Target, a DUF3887 domain-containing protein from Sphingobacterium (possibly just one domain of it): MRTIITILVMVLTNALYAQDTPSATNTSHLDIIHNFINDIANSESRSDVILNKHVWLSDSLDNDMYDYLEASIEEIKLNLSTKNIDEIQYISFQQLPRKETRDIDPEGKPTENMYFLKYKGRQMLAIYIEDNRIASFTLVSKGNRVAHFVTY

Starting nanobody (VHH): EVQLVESGGGLVQPGGSLRLSCAASGRTFDIFAMAWYRQAPGKGRELVAGITALGFPNYADSVKGRFTISRDNAKNTLYLQMNSLRPEDTAVYYCAASEDFFLPGQLRYPDDFDYWGQGTLVTVSS

Backbone model:
């Protein structure tokens, strides 16, 4: 097994295979997030369609939470309508300075699945990925200046 | 450059009403999240009410049911209708705007706002 891998891409595989084990999903995660943002930025896309296509919604989701999520997509949609989405930076939790993460409570969620979108140096959106779906795009206050991701 | 100018402050008796206005100039008003903050003497700035770009309001507990935030994008104006005023509502009231979106009902801190007005004084006294 190692002999075949060594033959194929020893130099390239050291970087790629370190990324290809459980972390191979990192490029898949960025593609998932890019597709979500592109659909939101498309003025023809409906927020309910975007929500059902990209976001992991539990079977127990009540109508009030669904309405909240749909309204949240509409707010993001309006905000993106005046931006050049090619200028959005996609930054992992590990790439953020400590001062930007110290007030985030992960609540046991793997921080390697957390991504932060910045536009012109300011954070505009945070996304938590689970099972190759957007499990949360709502990083909100839980009080005492602490934020957490709310899943659905 | 965005400029915010508050008006409508003044002296009012307890139980009275005032309507504050915040006129915005410069860039497109309708994409901003906006808020009213207040600062009483010797205290920090506290959130009174916020409103998202799409018009979803949120309120501090101390003003719920008495104050109403609203926006008129055609006039580039933010409003705060203040009813049933109390002496503890006495403060300088500030308009604030952010280029960031806010989720409905999300509370934000003063550092999240890009533009601030100069303030308008509200005095509630018998």
């Amino acid at each position: 097994m190692r002999t075949i891998i060594t033959i194929l891409v020893m130099v390239l595989t050291n970087a790629l295979y370190a990324q290809d084990t459980p972390s191979a999903t990192n490029t898949s995660h960025l593609d998932i997030i890019h597709n979500f943002i592109n659909d939101i930025a498309n003025s023809e896309s409906r927020s309910d369609v975007i929500l059902n296509k990209h976001v992991w919604l539990s079977d127990s989701l009540d109508n009030d939470m669904y309405d909240y999520l749909e309204a949240s997509i509409e707010e993001i949609k309006l905000n993106l309508s005046t931006k050049n989405i090619d200028e959005i930076q996609y930054i992992s939790f590990q790439q953020l300075p400590r001062k930007e993460t110290r007030d985030i409570d992960p609540e046991g969620k793997p921080t390697e699945n957390m991504y932060f979108l910045k536009y012109k140096g300011r954070q505009m959106l945070a996304i938590y990925i689970e099972d190759n779906r957007i499990a949360s795009f709502t990083l909100v206050s839980k009080g005492n200046r602490v934020a957490h991701f709310v899943t659905y | 450059e965005v400029q915010l100018v508050e008006s409508g402050g003044g002296l009012v008796q307890p139980g009275g009403s005032l309507r504050l206005s915040c006129a915005a100039s410069g860039r497109t008003f309708d994409i901003f999240a906006m808020a009213w903050y207040r600062q009483a003497p010797g205290k920090g700035r506290e959130l009174v009410a916020g409103i998202t770009a799409l018009g979803f309001p949120n309120y501090a507990d101390s003003v719920k049911g008495r104050f109403t935030i609203s926006r008129d994008n055609a006039k580039n104006t933010l409003y705060l209708q203040m009813n049933s005023l109390r002496p503890e509502d006495t403060a300088v009231y500030y308009c604030a705007a952010s280029e960031d979106f806010f989720l409905p009902g999300q509370l934000r801190y003063p550092d999240d706002f890009d533009y601030w007005g100069q303030g308008t004084l509200v005095t509630v006294s018998s």

The site combines a helical stretch of the target, Tyr68 to Thr82, with strand residues Arg122, Met124 and Leu125 and a loop-and-strand segment from Phe137 to Arg145. The binder's CDR1 and CDR2 meet the helix, while CDR3 reaches all three parts. Numbering is sequential along each chain, with no antibody scheme. All structures and binding changes here are computed, not measured.

Trial 1 is Asp100→Gln in CDR3, where the aspartate forms a salt bridge with target Arg122. Its predicted effect is to strengthen binding, so it becomes the running best. The glutamine lies against Arg122 and hydrogen-bonds to it and to the target's Gln123 backbone, while binder Asp111 adds a backbone hydrogen bond to Arg122. That network may outweigh the lost charge pair.

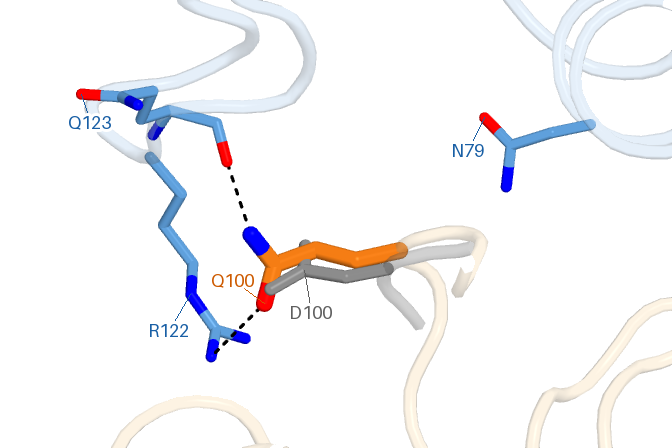
Asp100→Gln near target Asn79, Arg122 and Gln123, with the old side chain gray, the new one orange and target residues blue. Dashes in these pictures mark polar contacts in a single prediction; a bond that most other predictions lack is treated as absent in the text.

Trial 2, Tyr109→Trp, replaces a CDR3 ring that grazes target Arg145. Checked in silico, it looks like a wash, and tyrosine stays. The larger ring packs against Arg145, but binder Asp111 loses its bond to target Arg122, perhaps cancelling the gain.

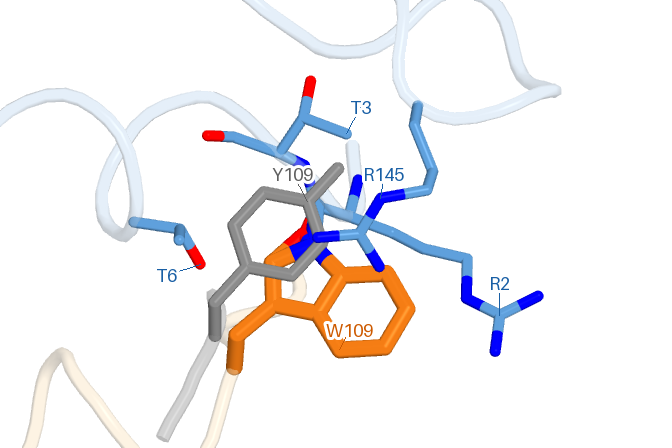
Tyr109→Trp with target Arg2, Thr3, Thr6 and Arg145.

Trial 3, Gln100→Asp/Phe102→Asn, changes the glutamine at target Arg122 and a ring that brushes target Glu75. Against the running best, it loses on predicted affinity and is dropped. The salt bridge returns in place of the hydrogen-bond network, and Asn102 remains peripheral. Undoing trial 1 could explain this, though Asn102 may contribute.

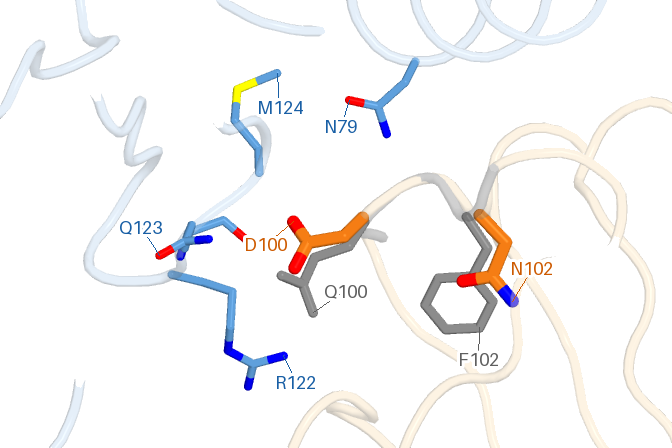
Gln100→Asp/Phe102→Asn with target Asn79, Arg122, Gln123 and Met124.

Trial 4 is Glu99→Gly, at a CDR3 residue with a backbone hydrogen bond to target Asn79. For modelled binding it is harmful, so glutamate stays. Glycine keeps that bond and adds one to target Lys83, but the binder shifts: its Phe32 meets the helix, Ile31 leaves target Thr82, and Gln100 lets go of target Gln123. Extra loop flexibility is a plausible cause.

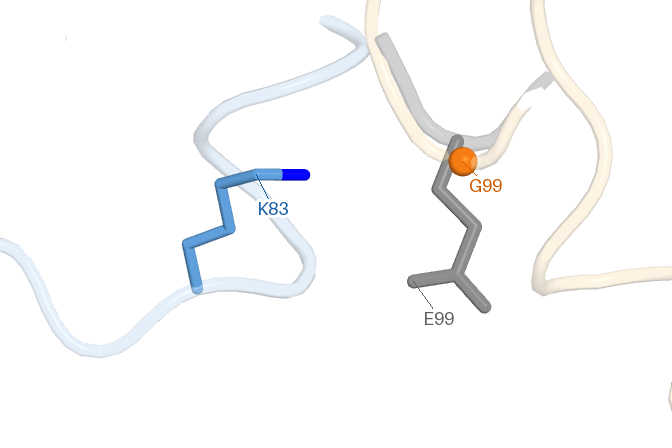
Glu99→Gly with target Lys83.

Trial 5 is Thr52→Ala/Leu103→Met. The CDR2 threonine hydrogen-bonds to target Glu75, and the CDR3 leucine rests on target Ser72 and Thr138. The pair is predicted to weaken binding greatly and is discarded. Alanine still touches Glu75 but has no hydroxyl to offer it, while methionine keeps the leucine's partners and adds target Tyr68. I suspect the missing hydrogen bond, but neither replacement is isolated.

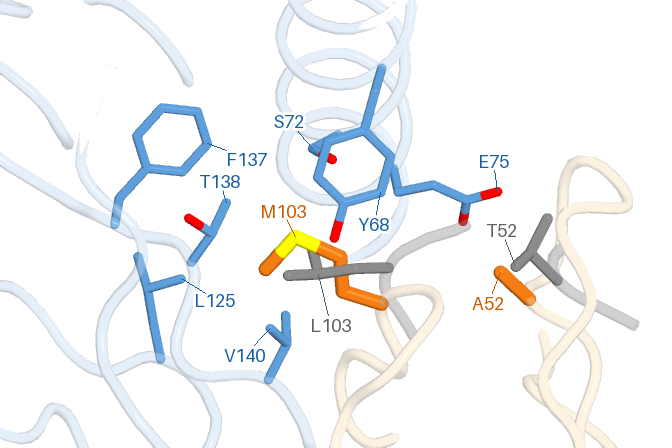
Thr52→Ala/Leu103→Met with target residues including Tyr68, Ser72, Glu75 and Thr138.

Trial 6 is Leu54→Lys/Phe101→Leu. The CDR2 leucine lies along target Glu74, Glu75 and Leu78, and the CDR3 phenylalanine sits among target Ile76, Asn79, Met124 and Leu125. In silico this looks like an upgrade, and both carry forward. Lys54 keeps the same contacts, including a backbone bond to Glu75, and Leu101 settles against target Glu75, Ile76 and Asn79. The backbone hydrogen bonds gained in trial 1 disappear. Positive charge may suit the nearby glutamates, or leucine may fit the helix better; the credit cannot be divided.

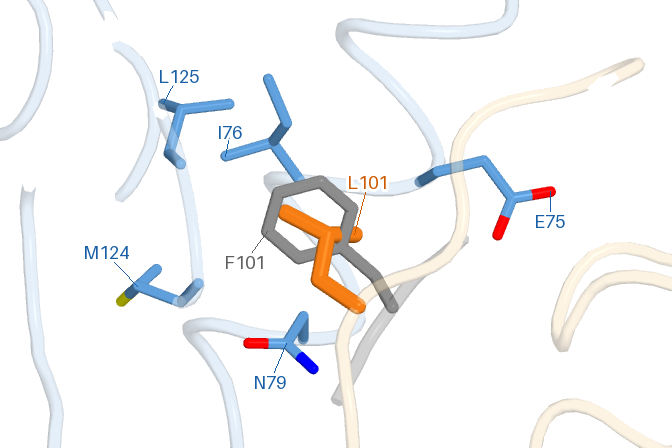
Phe101→Leu with target Glu75, Ile76, Asn79, Met124 and Leu125.

Trial 7, Asp30→Ser/Ile31→Val, is in CDR1, where the aspartate skims target Leu78 and the isoleucine contacts target Thr82. The variant ties the running best on computed affinity and is not kept. Ser30 stays marginal, and Val31 touches both Leu78 and Thr82, apparently to little net effect.

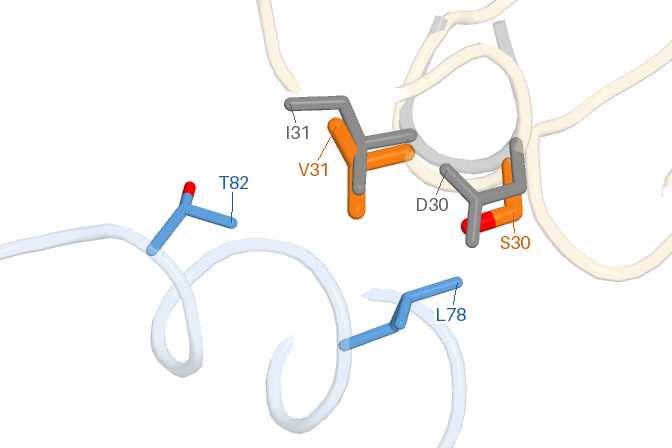
Asp30→Ser/Ile31→Val with target Leu78 and Thr82.

Trial 8, Gly55→Pro, replaces a CDR2 glycine that only just reaches target Glu75. For predicted binding it is very harmful, so glycine stays. Proline finds no lasting contact, although new bonds appear elsewhere, including a salt bridge from binder Lys54 to target Glu74. The contacts do not explain the loss; proline may strain a backbone shape that glycine permits.

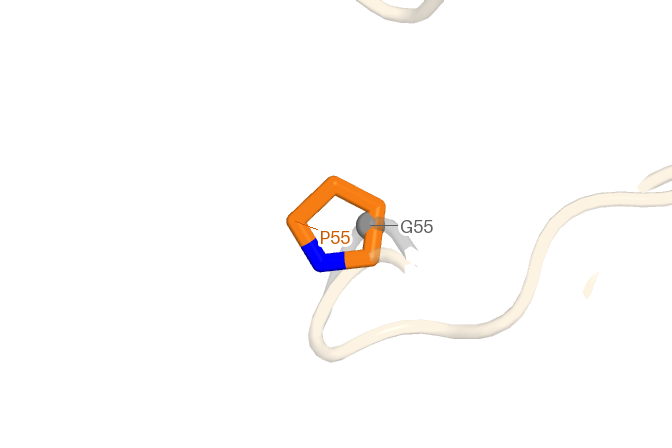
Gly55→Pro, with no target residue near enough to draw.

Trial 9 is Ile31→Val/Phe32→Met/Leu107→Met/Asp112→Gln. Ile31 rests on target Thr82, Asp112 grazes target Arg122, and the other two have no consistent target contact. Together they are expected to strengthen binding, and all four join the running best. Val31 again adds target Leu78, the other three hold no contact, and binder Asp111 gains a salt bridge to target Arg145. Since Val31 came with a tie in trial 7, an indirect effect on CDR3 seems plausible, though no single replacement can claim it.

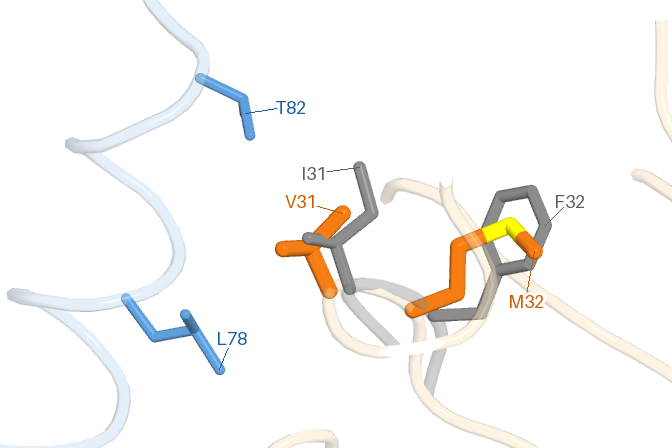
Ile31→Val/Phe32→Met with target Leu78 and Thr82.

Trial 10, Leu101→Gly, changes a side chain now nestled among target Glu75, Ile76, Asn79 and Met124. Checked computationally, it looks like a major downgrade, and leucine stays. Glycine scarcely reaches Asn79, and at target Arg145 the binder trades its Asp111 salt bridge for a bond from Tyr109 to the backbone. Emptying a largely hydrophobic patch is the likely cost.

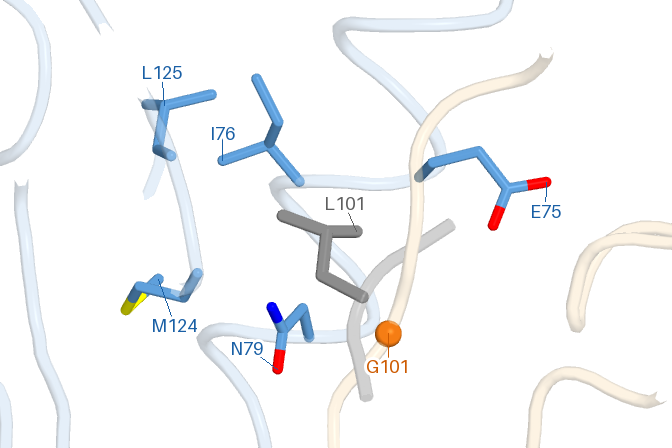
Leu101→Gly with target Glu75, Ile76, Asn79, Met124 and Leu125.

Trial 11 is Phe56→Val/Pro104→Asn. The CDR2 phenylalanine covers target Ala71, and the CDR3 proline fits against target Tyr68, Ser72 and Glu75. The variant loses heavily to the running best on predicted affinity and is dropped. Val56 leaves Ala71, and Asn104 keeps only the packing and backbone bond at Tyr68. Binder Leu103 also loses target Ile76, and the Asp111 salt bridge breaks. Proline's rigid ring may both fit the helix and brace CDR3, but Val56 could share the blame.

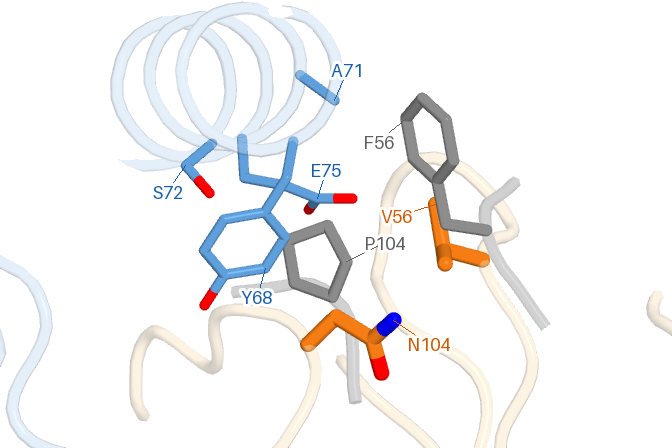
Phe56→Val/Pro104→Asn with target Tyr68, Ala71, Ser72 and Glu75.

Trial 12 is Lys54→Arg/Gln100→Leu/Leu103→Asn/Gln112→Trp. Lys54 lies along the target helix, Gln100 against target Arg122, and Leu103 on target Ser72, Ile76 and Phe137, while Gln112 has no regular partner. For computed binding the set is very harmful, and none is kept. The binder cannot be placed reliably, so there are no new contacts to interpret. Polar asparagine in a greasy spot is one possible cause.

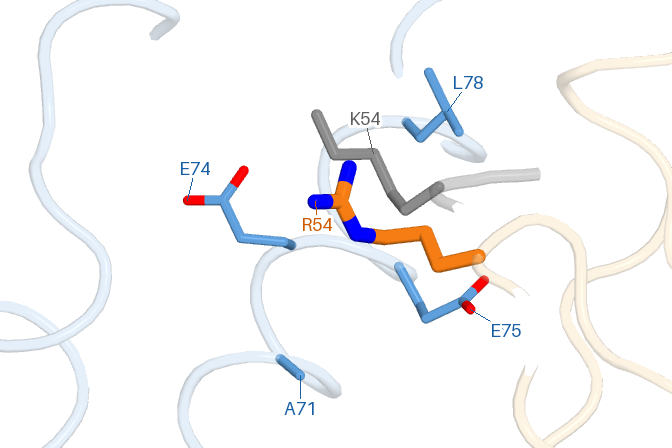
Lys54→Arg with target Ala71, Glu74, Glu75 and Leu78.

Trial 13, Thr52→Asn, returns to the threonine bonded to target Glu75. Its modelled effect is to weaken binding, so threonine stays. Asparagine preserves the hydrogen bond and binder Ala53 gains helix contacts, but Phe56 comes off target Ala71. The bond alone seems insufficient, and threonine's compact, branched shape may matter too.

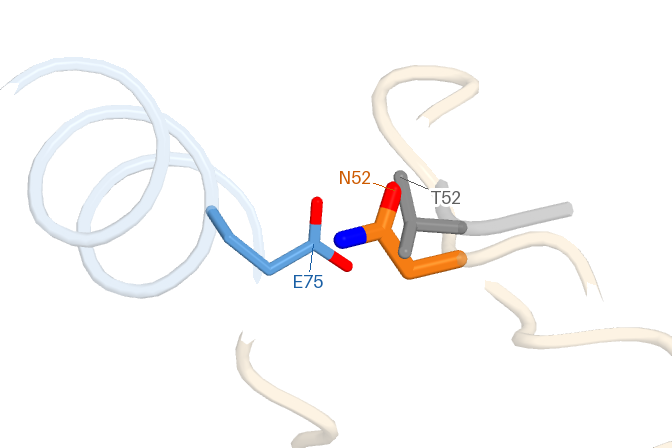
Thr52→Asn with target Glu75.

Trial 14, Leu103→Ile/Tyr109→Phe, changes the leucine on target Ser72, Ile76 and Phe137 and the tyrosine on target Arg145. In silico it looks like a downgrade and is set aside. Isoleucine keeps Ser72 but exchanges Ile76 and Phe137 for target Thr138. Phenylalanine still meets Arg145, yet binder Asp111 loses its salt bridge there. Either loss might outweigh the hydrogen bonds gained at target Arg122.

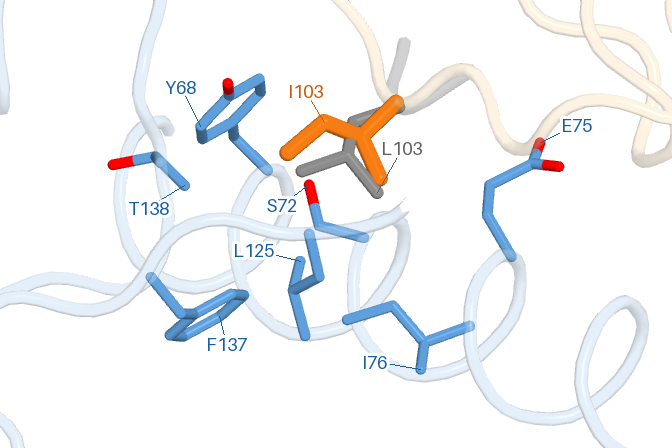
Leu103→Ile with target residues including Ser72, Ile76, Phe137 and Thr138.

Trial 15, Phe56→Glu, replaces the ring over target Ala71. The variant ties on predicted affinity, leaving the running best unchanged. Glutamate only brushes target Ala71 and Glu75, so the ring's packing appears dispensable. That points toward the proline replacement as the larger problem in trial 11.

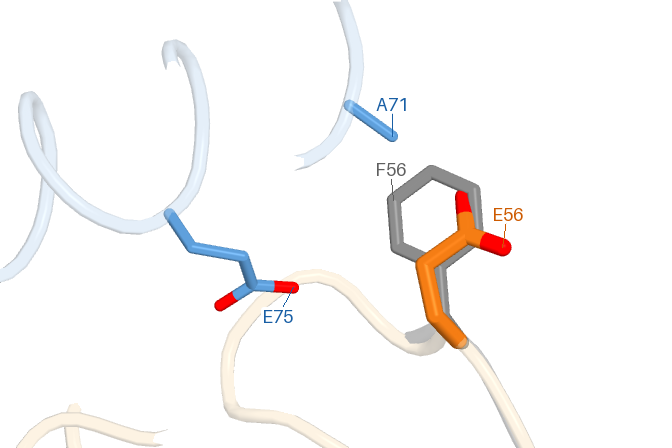
Phe56→Glu with target Ala71 and Glu75.

Trial 16, Ser98→Asn, changes a CDR3 serine in faint contact with target Arg122. For expected binding it is harmful, and serine stays. Asparagine is equally peripheral, binder Gln100 switches from packing against Arg122 to hydrogen-bonding with it, and Glu99 gains a backbone bond to target Asn79. These contacts offer no clear explanation.

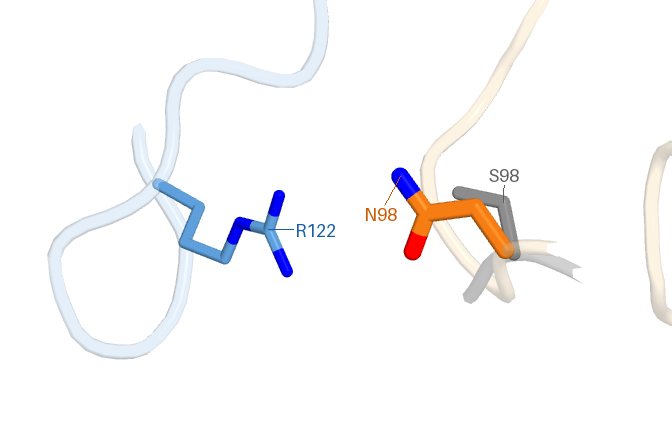
Ser98→Asn with target Arg122.

The overall best comes from trial 9 and carries Ile31→Val/Phe32→Met/Leu54→Lys/Asp100→Gln/Phe101→Leu/Leu107→Met/Asp112→Gln. It is predicted to bind far better than the start, with a confidently modelled interface.

Final nanobody: EVQLVESGGGLVQPGGSLRLSCAASGRTFDVMAMAWYRQAPGKGRELVAGITAKGFPNYADSVKGRFTISRDNAKNTLYLQMNSLRPEDTAVYYCAASEQLFLPGQMRYPDQFDYWGQGTLVTVSS

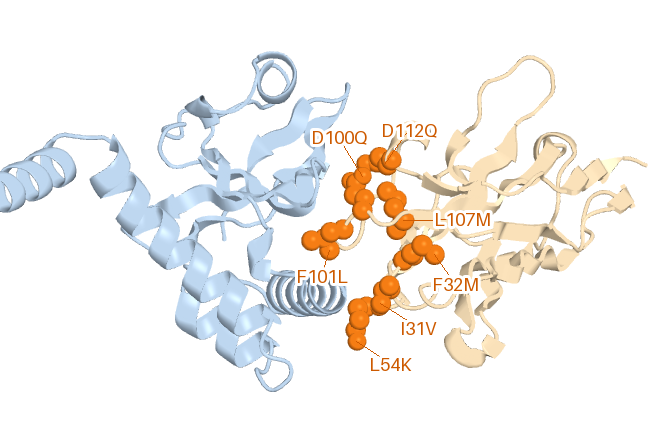
The final complex, with the target pale blue, the binder pale orange and side chains that differ from the start as orange spheres.

For this target, the predictions favor a hydrophobic CDR3 core against the helix: leucine at binder position 101 reaching target Ile76 and Met124, leucine at 103 reaching target Ile76 and Phe137, and proline at 104 beside target Tyr68. The evidence is cleanest for 101, since 103 and 104 only change alongside other positions. Around target Glu75, they favor binder Thr52 and Gly55, with Lys54 supported as part of a pair. The target's arginines suit polar and acidic partners: binder Gln100 and Asp114 at Arg122, and Tyr109 and Asp111 at Arg145, although neither aspartate is tested directly.

Binder positions 30, 31 and 56 look more tolerant. The predictions argue against glycine at 99 or 101, proline at 55 and asparagine at 52 or 98, and against assuming that extra hydrogen bonds make up for disturbed packing or loop shape.